A binder at this site on a Dabb family protein from Betaproteobacteria faces mixed chemistry: a helix presents charged side chains beside a small alanine and an exposed phenylalanine, with a strand alongside. The problem is to cover the nonpolar surface without stranding the charges.

Target sequence: MAIKHIVLVKFNGEASEGKIAELSKAFAELQFKIKGITAFEAGVNESPEGLNRGLTHAFVMSFVDGAARDAYLPHEQHQAFVSNLKPYLDDVLVVDYSL

Starting nanobody: QVQLQESGGGLVEAGGSLRLSCLGSGLFSSLDLMGWFRQAPGKEREFVASIDKKDGSTNYADSVKGRFTISRDNAKNTVYLQMSSLKPEDTAVYYCAGYDERFRMVWGQGTQVTVSS

Here is the predicted structure of the unmutated complex.
């Protein structure tokens, strides 16, 4: 079954707009480096309801199946990306579900 | 709207060479990273190579390192895949890929490469 992997983040004060763009690009570029990613998209919260809990950026990644998601998590390219992302985060929320 | 079109596929003998081209159009300036994927019959689409069009950095799948070279001509909005030392297992439809301003993958229609033994 395909997997939807949703990552919502709040960037901290060290993250310039240029750095955020760089990190967003690096996240998207995992599609070129790691097997089993079938889709990716990103956006900035525009919901007017005020229910985002301070999380401002959404990244949505799809996997062909649960095995692909499970291989992605420890993958060295994913771990390198996480190491570059972490210093700029105030908060992160991750939700996975099967389709 | 970004559009990608592949050309240069065909039939080639094992050990031979082919050069694939990918022409980008539309919002081309929004595409920093472009690459090639391939799909053999009954298999999943797999990564082959990528190039960052701004700084020229490249990445390759292990199965093609040393045999394939990705390059760019930004003036022509074109990315190339030079394939050498071709093997029957390289037989596949080759797709050019990029991404849009929301980082969604954009695919070309594909070009067939057939390597005979």
């Amino acid at each position: 079954m395909a997997i939807k992997h949703i990552v919502l983040v709040k960037f901290n004060g060290e993250a310039s707009e240029g750095k955020i763009a760089e990190l967003s690009k690096a996240f998207a570029e995992l599609q070129f480096k790691i097997k089993g990613i079938t889709a990716f998209e990103a956006g900035v919260n525009e919901s007017p309801e005020g229910l985002n809990r301070g999380l401002t950026h959404a990244f949505v990644m799809s996997f062909v199946d649960g095995a692909a998601r499970d291989a992605y998590l420890p993958h060295e390219q994913h771990q390198a990306f996480v190491s570059n992302l972490k210093p700029y985060l105030d908060d992160v929320l991750v939700v996975d579900y099967s389709l | 709207q970004v559009q990608l079109q592949e050309s240069g596929g065909g039939l080639v003998e094992a050990g031979g060479s082919l050069r694939l081209s990918c022409l980008g159009s539309g919002l081309f300036s929004s595409l920093d990273l472009m690459g090639w994927f391939r799909q053999a019959p009954g298999k999943e689409r797999e990564f082959v190579a990528s190039i960052d069009k701004k700084d020229g950095s490249t990445n390759y799948a292990d199965s093609v390192k040393g045999r394939f070279t990705i390059s760019r001509d930004n003036a022509k909005n074109t990315v190339y895949l030079q394939m050498s030392s071709l093997k029957p297992e390289d037989t596949a439809v080759y797709y050019c890929a990029g991404y849009d301003e929301r980082f969604r993958m954009v695919w070309g229609q594909g070009t067939q490469v057939t390597v005979s033994s």

All structures and outcomes here are computed, so statements about binding are predictions from a modeled interface, not measurements. Numbering runs sequentially along each chain, with no antibody scheme. Each variant is compared with the baseline, the best design so far, and changes are always in the binder.

## Variant 1

Phenylalanine goes in place of Leu33, which packs against target Glu29 and Phe32, and alanine in place of Gly98, which has no steady contact. The variant comes out behind in the prediction. No reliable pose emerges; the ring may crowd the helix, but neither change is tested alone.

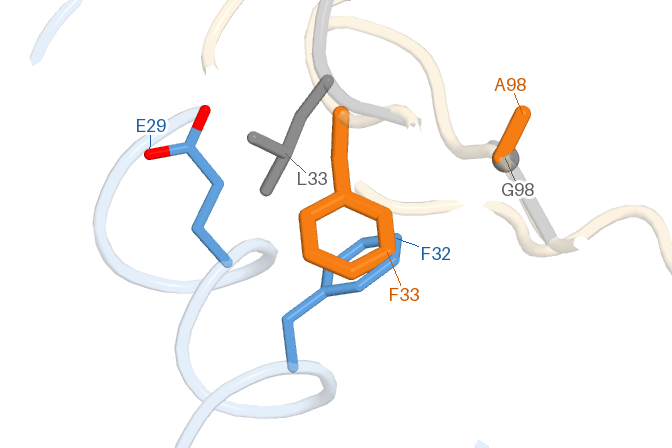
Phe33 and Ala98 are overlaid on the earlier pose near target Glu29 and Phe32, with old side chains gray, new ones orange and target residues blue. The close-ups each come from a single predicted structure, whose polar contacts are dashed; the description keeps to bonds found in a majority of the models.

## Variant 2

CDR3 takes glycine in place of Ala97, isoleucine in place of Phe103 and leucine in place of Arg104. Ala97 grazes target Phe32, Phe103 covers target Ser24, Lys25, Ala28 and Phe40, and Arg104 meets target Glu41. The prediction puts this far behind. The pose is uncertain, plausibly because isoleucine cannot span the ring's patch.

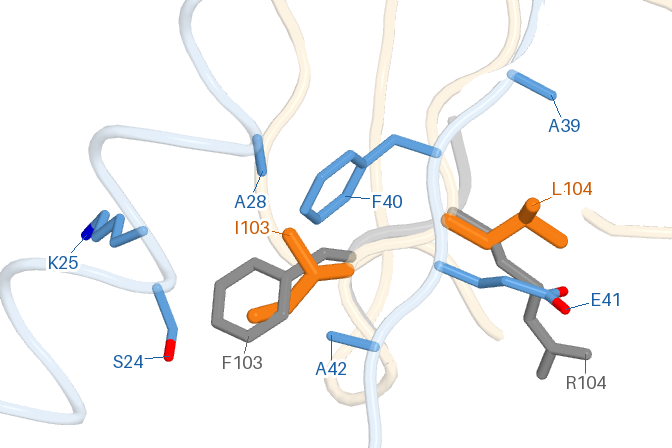
Ile103 and Leu104 appear with target Ser24, Lys25, Ala28, Phe40 and Glu41.

## Variant 3

This variant has tyrosine in place of Leu33, which lies against target Glu29 and Phe32, and lysine in place of Tyr99, which brushes those residues and Lys25. It comes out far behind in the prediction. The model cannot place it reliably; extra bulk or a partly buried charge could be responsible.

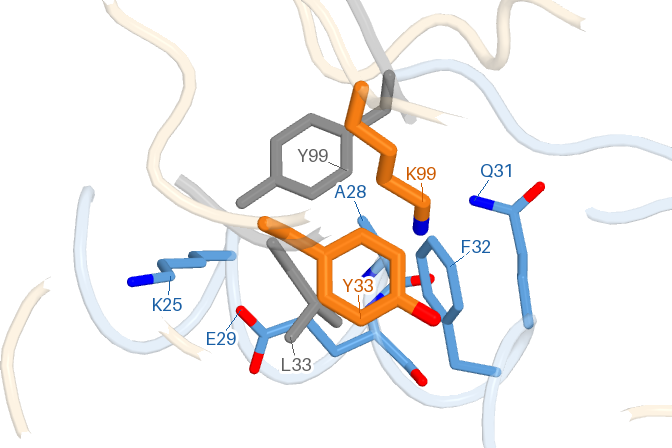
Tyr33 and Lys99 are overlaid on the earlier pose near target Lys25, Glu29 and Phe32.

## Variant 4

Serine goes in place of Asp55, which lacks steady contact, leucine in place of the lightly engaged Tyr99, and tyrosine in place of Phe103, which covers target Ser24, Lys25, Ala28 and Phe40. The variant comes out ahead in the prediction and becomes the baseline.

Leu99 packs against target Ala28, Glu29 and Phe32. Tyr103 keeps the ring's contacts, adds target Ala42 and hydrogen-bonds through its backbone to target Gln31. Ser55 stays clear, and binder Arg104 loses target Glu41. Closer packing along the helix probably helps, though the credit is shared.

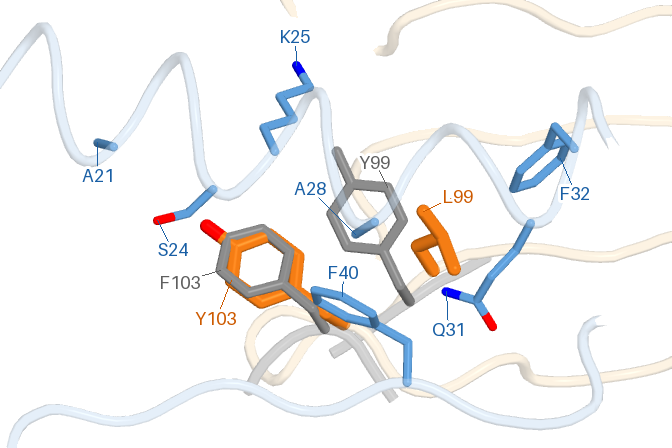
Leu99 and Tyr103 appear with target Ser24, Lys25, Ala28, Gln31, Phe32 and Phe40.

## Variant 5

Alanine goes in place of Gly98, now grazing target Phe32, and histidine in place of Arg102, which skims target Phe40, Glu41 and Ala42. This pair comes out ahead in the prediction and is carried forward. Ala98 has no steady contact and His102 still only skims, but binder Ala97 settles against target Phe32. Alanine may stiffen the loop; the contacts explain little.

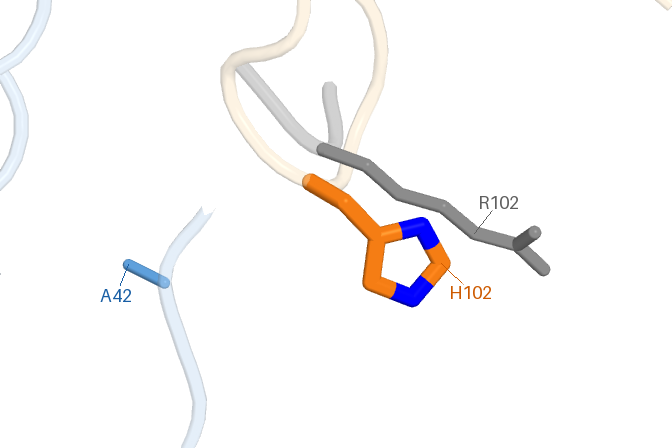
His102 appears beside target Ala42.

## Variant 6

Leucine goes in place of Asp32, which packs against and forms a salt bridge with target Lys25. Arginine in place of Lys53 and aspartate in place of Glu101 alter positions without steady contacts. In the prediction the variant comes out ahead, making it the baseline.

Leu32 packs against target Lys25, presumably along its hydrocarbon stem, while binder Asp52 still pairs with the charge. Arg53 and Asp101 stay clear, and binder Glu44 gains a salt bridge to target Lys35. Binder Ala97 and Leu99 ease off target Phe32, and Tyr103 off target Lys25, so no single cause stands out.

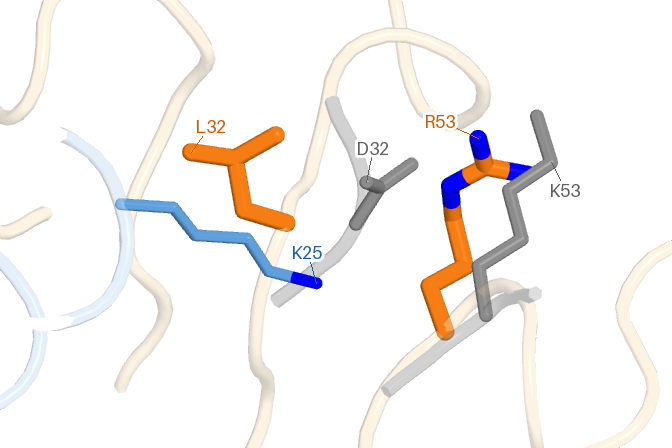
Leu32 and Arg53 are shown with target Lys25.

## Variant 7

The changes are tyrosine in place of Leu33, arginine in place of Ala97 and methionine in place of Tyr103. The first two old residues touch target Phe32, Ala97 only faintly, while Tyr103 covers target Ser24, Ala28, Phe40 and Ala42. The result is far behind in the prediction. With no dependable pose, crowding and loss of the ring both remain candidates.

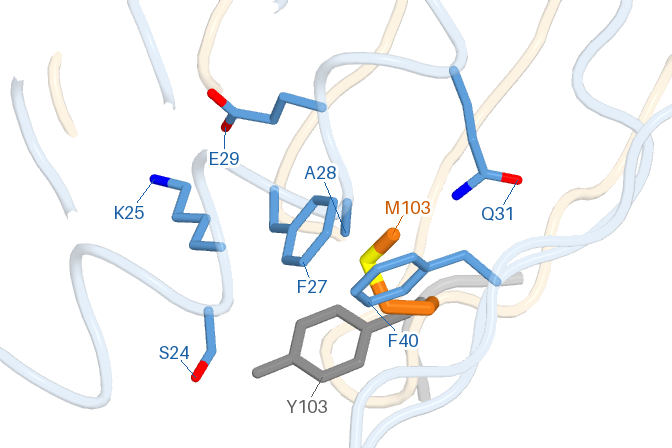
Met103 is overlaid on the earlier pose near target Ser24, Ala28 and Phe40.

## Variant 8

Isoleucine goes in place of Leu32, alanine in place of Ser50 and phenylalanine in place of Tyr103. The old residues meet target Lys25, Phe32 and the Ala28–Phe40 patch, respectively. The variant comes out behind in the prediction. Ala50 keeps its contact and Phe103 adds target Lys25, but Ile32 scarcely reaches that lysine, suggesting that branching near the backbone fits less well.

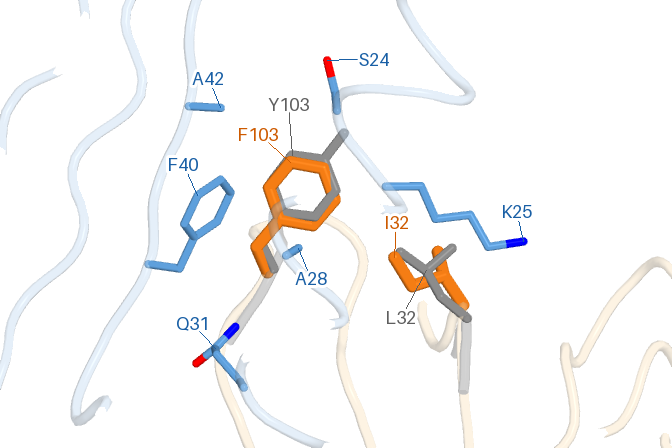
Ile32 and Phe103 appear with target Ser24, Lys25, Ala28 and Phe40.

## Variant 9

Here tyrosine goes in place of Ser50, which rests on target Phe32, and arginine in place of Tyr103, on the Ala28–Phe40 patch. The prediction leaves it far behind. Tyr50 adds target Lys33, while Arg103 hydrogen-bonds to target Ser24 but loses Ala42. The new contacts may not repay putting a charge on a largely nonpolar surface.

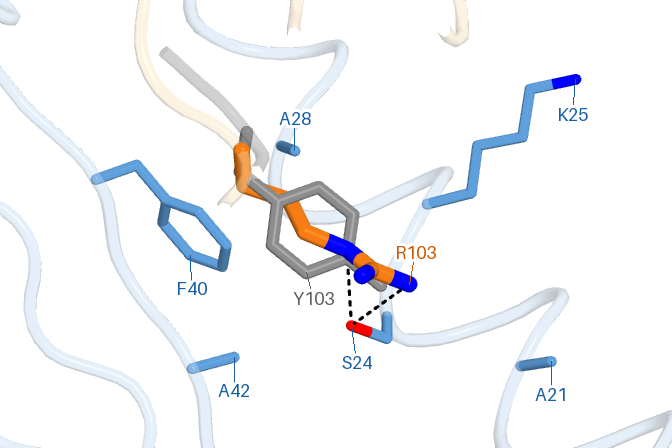
Arg103 appears with target Ser24, Ala28, Phe40 and Ala42.

## Variant 10

Glycine goes in place of Ala98, which grazes target Phe32, and phenylalanine in place of both Leu99, against target Ala28 and Glu29, and Tyr103, on the Ala28–Phe40 patch. This comes out far behind in the prediction. Phe99 adds target Phe32 and Phe103 adds target Lys25, but the backbone bond to target Gln31 disappears and binder Leu32 leaves Lys25. A bulkier, looser loop may shift the fit.

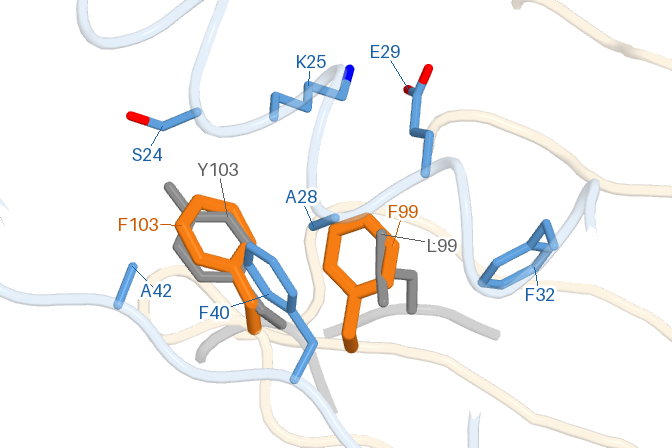
Phe99 and Phe103 appear with target Lys25, Ala28, Glu29, Phe32 and Phe40.

## Variant 11

Arginine goes in place of His102, which just reaches target Phe40, and phenylalanine in place of Tyr103, which covers target Ser24, Ala28, Phe40 and Ala42. The variant comes out ahead in the prediction and becomes the baseline. Arg102 remains marginal, while Phe103 adds target Lys25 and keeps the bond to target Gln31. The hydroxyl seems dispensable, and the setbacks in variants 8 and 10 probably reflect their other changes.

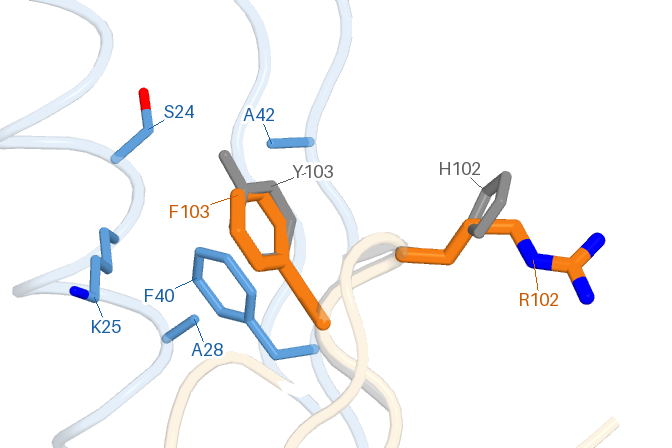
Arg102 and Phe103 appear with target Ser24, Lys25, Ala28, Phe40 and Ala42.

## Variant 12

CDR3 takes tryptophan in place of Ala97, valine in place of Phe103 and serine in place of Met105. Ala97 grazes target Phe32, Phe103 spans helix and strand, and Met105 packs against target Gln31 and Phe32. The variant lands far behind in the prediction.

The pose changes: Trp97 meets target Ala28 and the Phe40 backbone, Val103 meets target Ser24, His57 and Phe59, and Ser105 hydrogen-bonds to target Ala42. Shrinking the hydrophobic anchors while adding bulk nearby probably undoes the original fit.

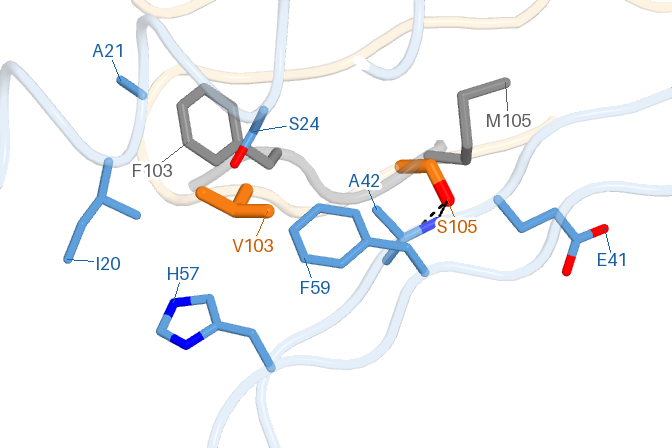
Val103 and Ser105 appear near target Ser24, Ala42, His57 and Phe59, with the old binder overlaid on the new pose.

## Variant 13

Valine goes in place of Leu33, against target Glu29 and Phe32, and proline in place of Leu99, against target Ala28 and Glu29. The pair comes out far behind in the prediction. Val33 keeps its partners, but Pro99 packs only against target Phe32. Binder Arg102 and Arg104 gain contacts on the target strand, which apparently cannot offset the lost helix coverage.

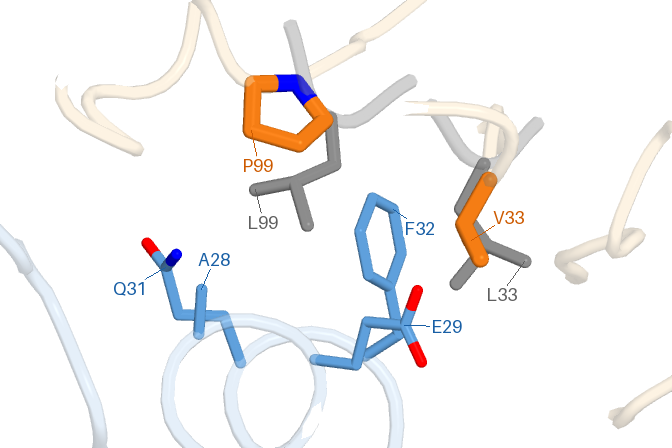
Val33 and Pro99 appear with target Ala28, Glu29 and Phe32.

## Variant 14

Asparagine goes in place of Ala97, at the edge of target Phe32, and isoleucine in place of Phe103, on the Ala28–Phe40 patch. In the prediction this falls far behind. As in variant 2, the pose is uncertain, consistent with a need for the ring, although position 97 changes both times.

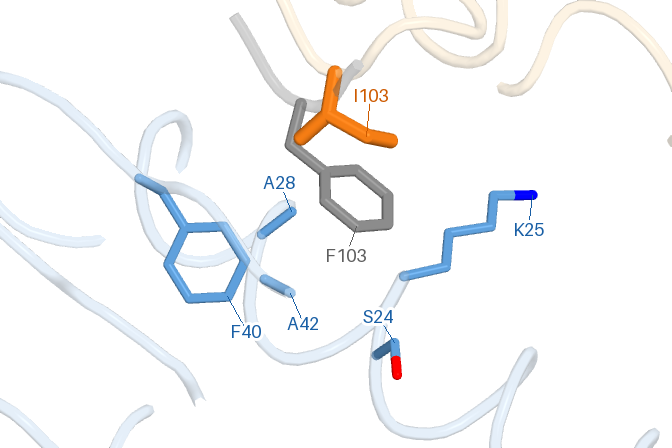
Ile103 is overlaid on the earlier pose near target Ser24, Ala28 and Phe40.

## Variant 15

Threonine goes in place of both Gly35 and Ala97, which graze target Phe32, and tryptophan in place of Leu99, against target Ala28 and Glu29. The variant comes out far behind in the prediction. No trustworthy pose results; every change adds volume, perhaps leaving too little room for the helix.

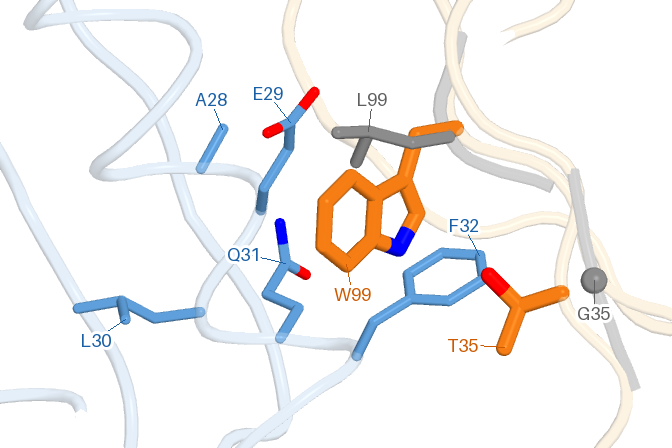
Thr35 and Trp99 are overlaid on the earlier pose near target Ala28, Glu29 and Phe32.

## Variant 16

This variant puts tyrosine in place of Leu33, against target Glu29 and Phe32, and asparagine in place of Phe103, on the Ala28–Phe40 patch. The prediction places it far behind. Its pose is unresolved, as with every ring tried at 33, and a small amide probably covers the patch poorly.

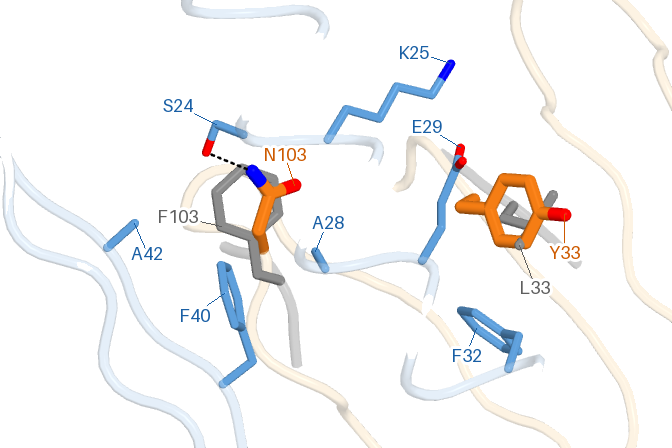
Tyr33 and Asn103 appear with target Ala28, Glu29, Phe32 and Phe40.

## Variant 17

Arginine goes in place of Leu33, glycine in place of Ala98 and phenylalanine in place of Leu99. Both leucines pack against target Glu29, and Ala98 grazes target Phe32. The variant ends up far behind in the prediction. Arg33 forms a salt bridge with Glu29 and Phe99 adds Phe32, but binder Leu32 loses target Lys25. Variant 10 shows the same loss, which suggests the shared Gly98 and Phe99 disturb the fit.

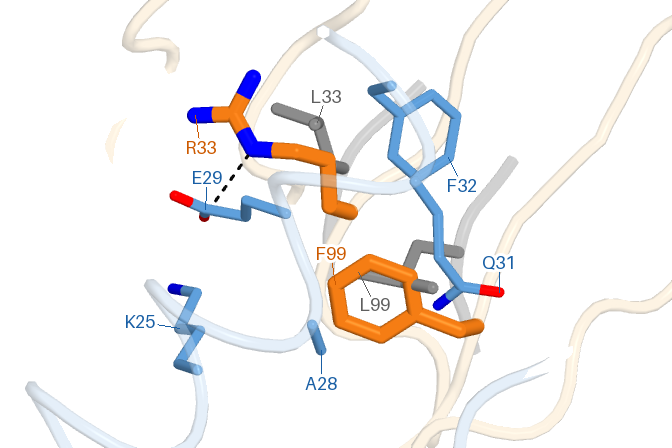
Arg33 and Phe99 appear with target Lys25, Ala28, Glu29 and Phe32.

## Variant 18

Arginine goes in place of Leu32, against target Lys25, and serine in place of Leu99, against target Ala28 and Glu29. This comes out far behind in the prediction. The model finds no convincing pose; arginine may repel the lysine, and serine offers little packing surface.

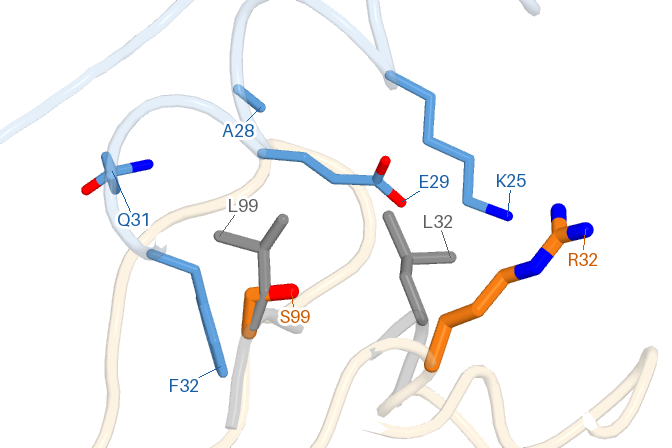
Arg32 and Ser99 are overlaid on the earlier pose near target Lys25, Ala28 and Glu29.

## What the target asks of a binder

Variant 11 is the best design, far ahead of the start in the prediction, with a moderately confident interface. It differs from the start at Leu32, Arg53, Ser55, Ala98, Leu99 and Asp101.

Final sequence: QVQLQESGGGLVEAGGSLRLSCLGSGLFSSLLLMGWFRQAPGKEREFVASIDRKSGSTNYADSVKGRFTISRDNAKNTVYLQMSSLKPEDTAVYYCAALDDRFRMVWGQGTQVTVSS

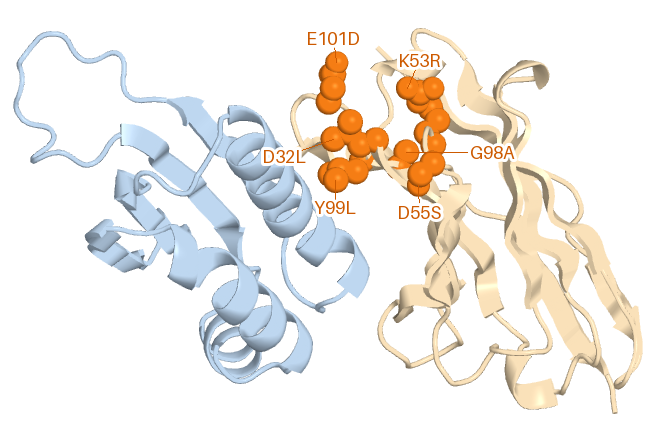
The final complex shows the target in pale blue and the binder in pale orange, with side chains that differ from the start as orange spheres.

The predictions favor an aromatic ring at binder position 103, phenylalanine or tyrosine, bridging the target's helix and strand over Ala28 and Phe40. They favor leucines at binder positions 32, 33 and 99, along target Lys25, Ala28, Glu29 and Phe32. Binder Phe37, Phe47, Ser50 and Met105 complete a mostly hydrophobic seat for target Phe32, while binder Asp52 and Glu44 pair with target Lys25 and Lys35.

They disfavor variants with rings at binder position 33, a nonaromatic residue at 103, or a replacement for Ala97 or, once it is present, Leu99. Because changes always come in groups, these are patterns rather than isolated effects. Overall, the predictions favor snug hydrophobic coverage of the helix, and an added salt bridge or hydrogen bond does not appear to make up for disturbing it.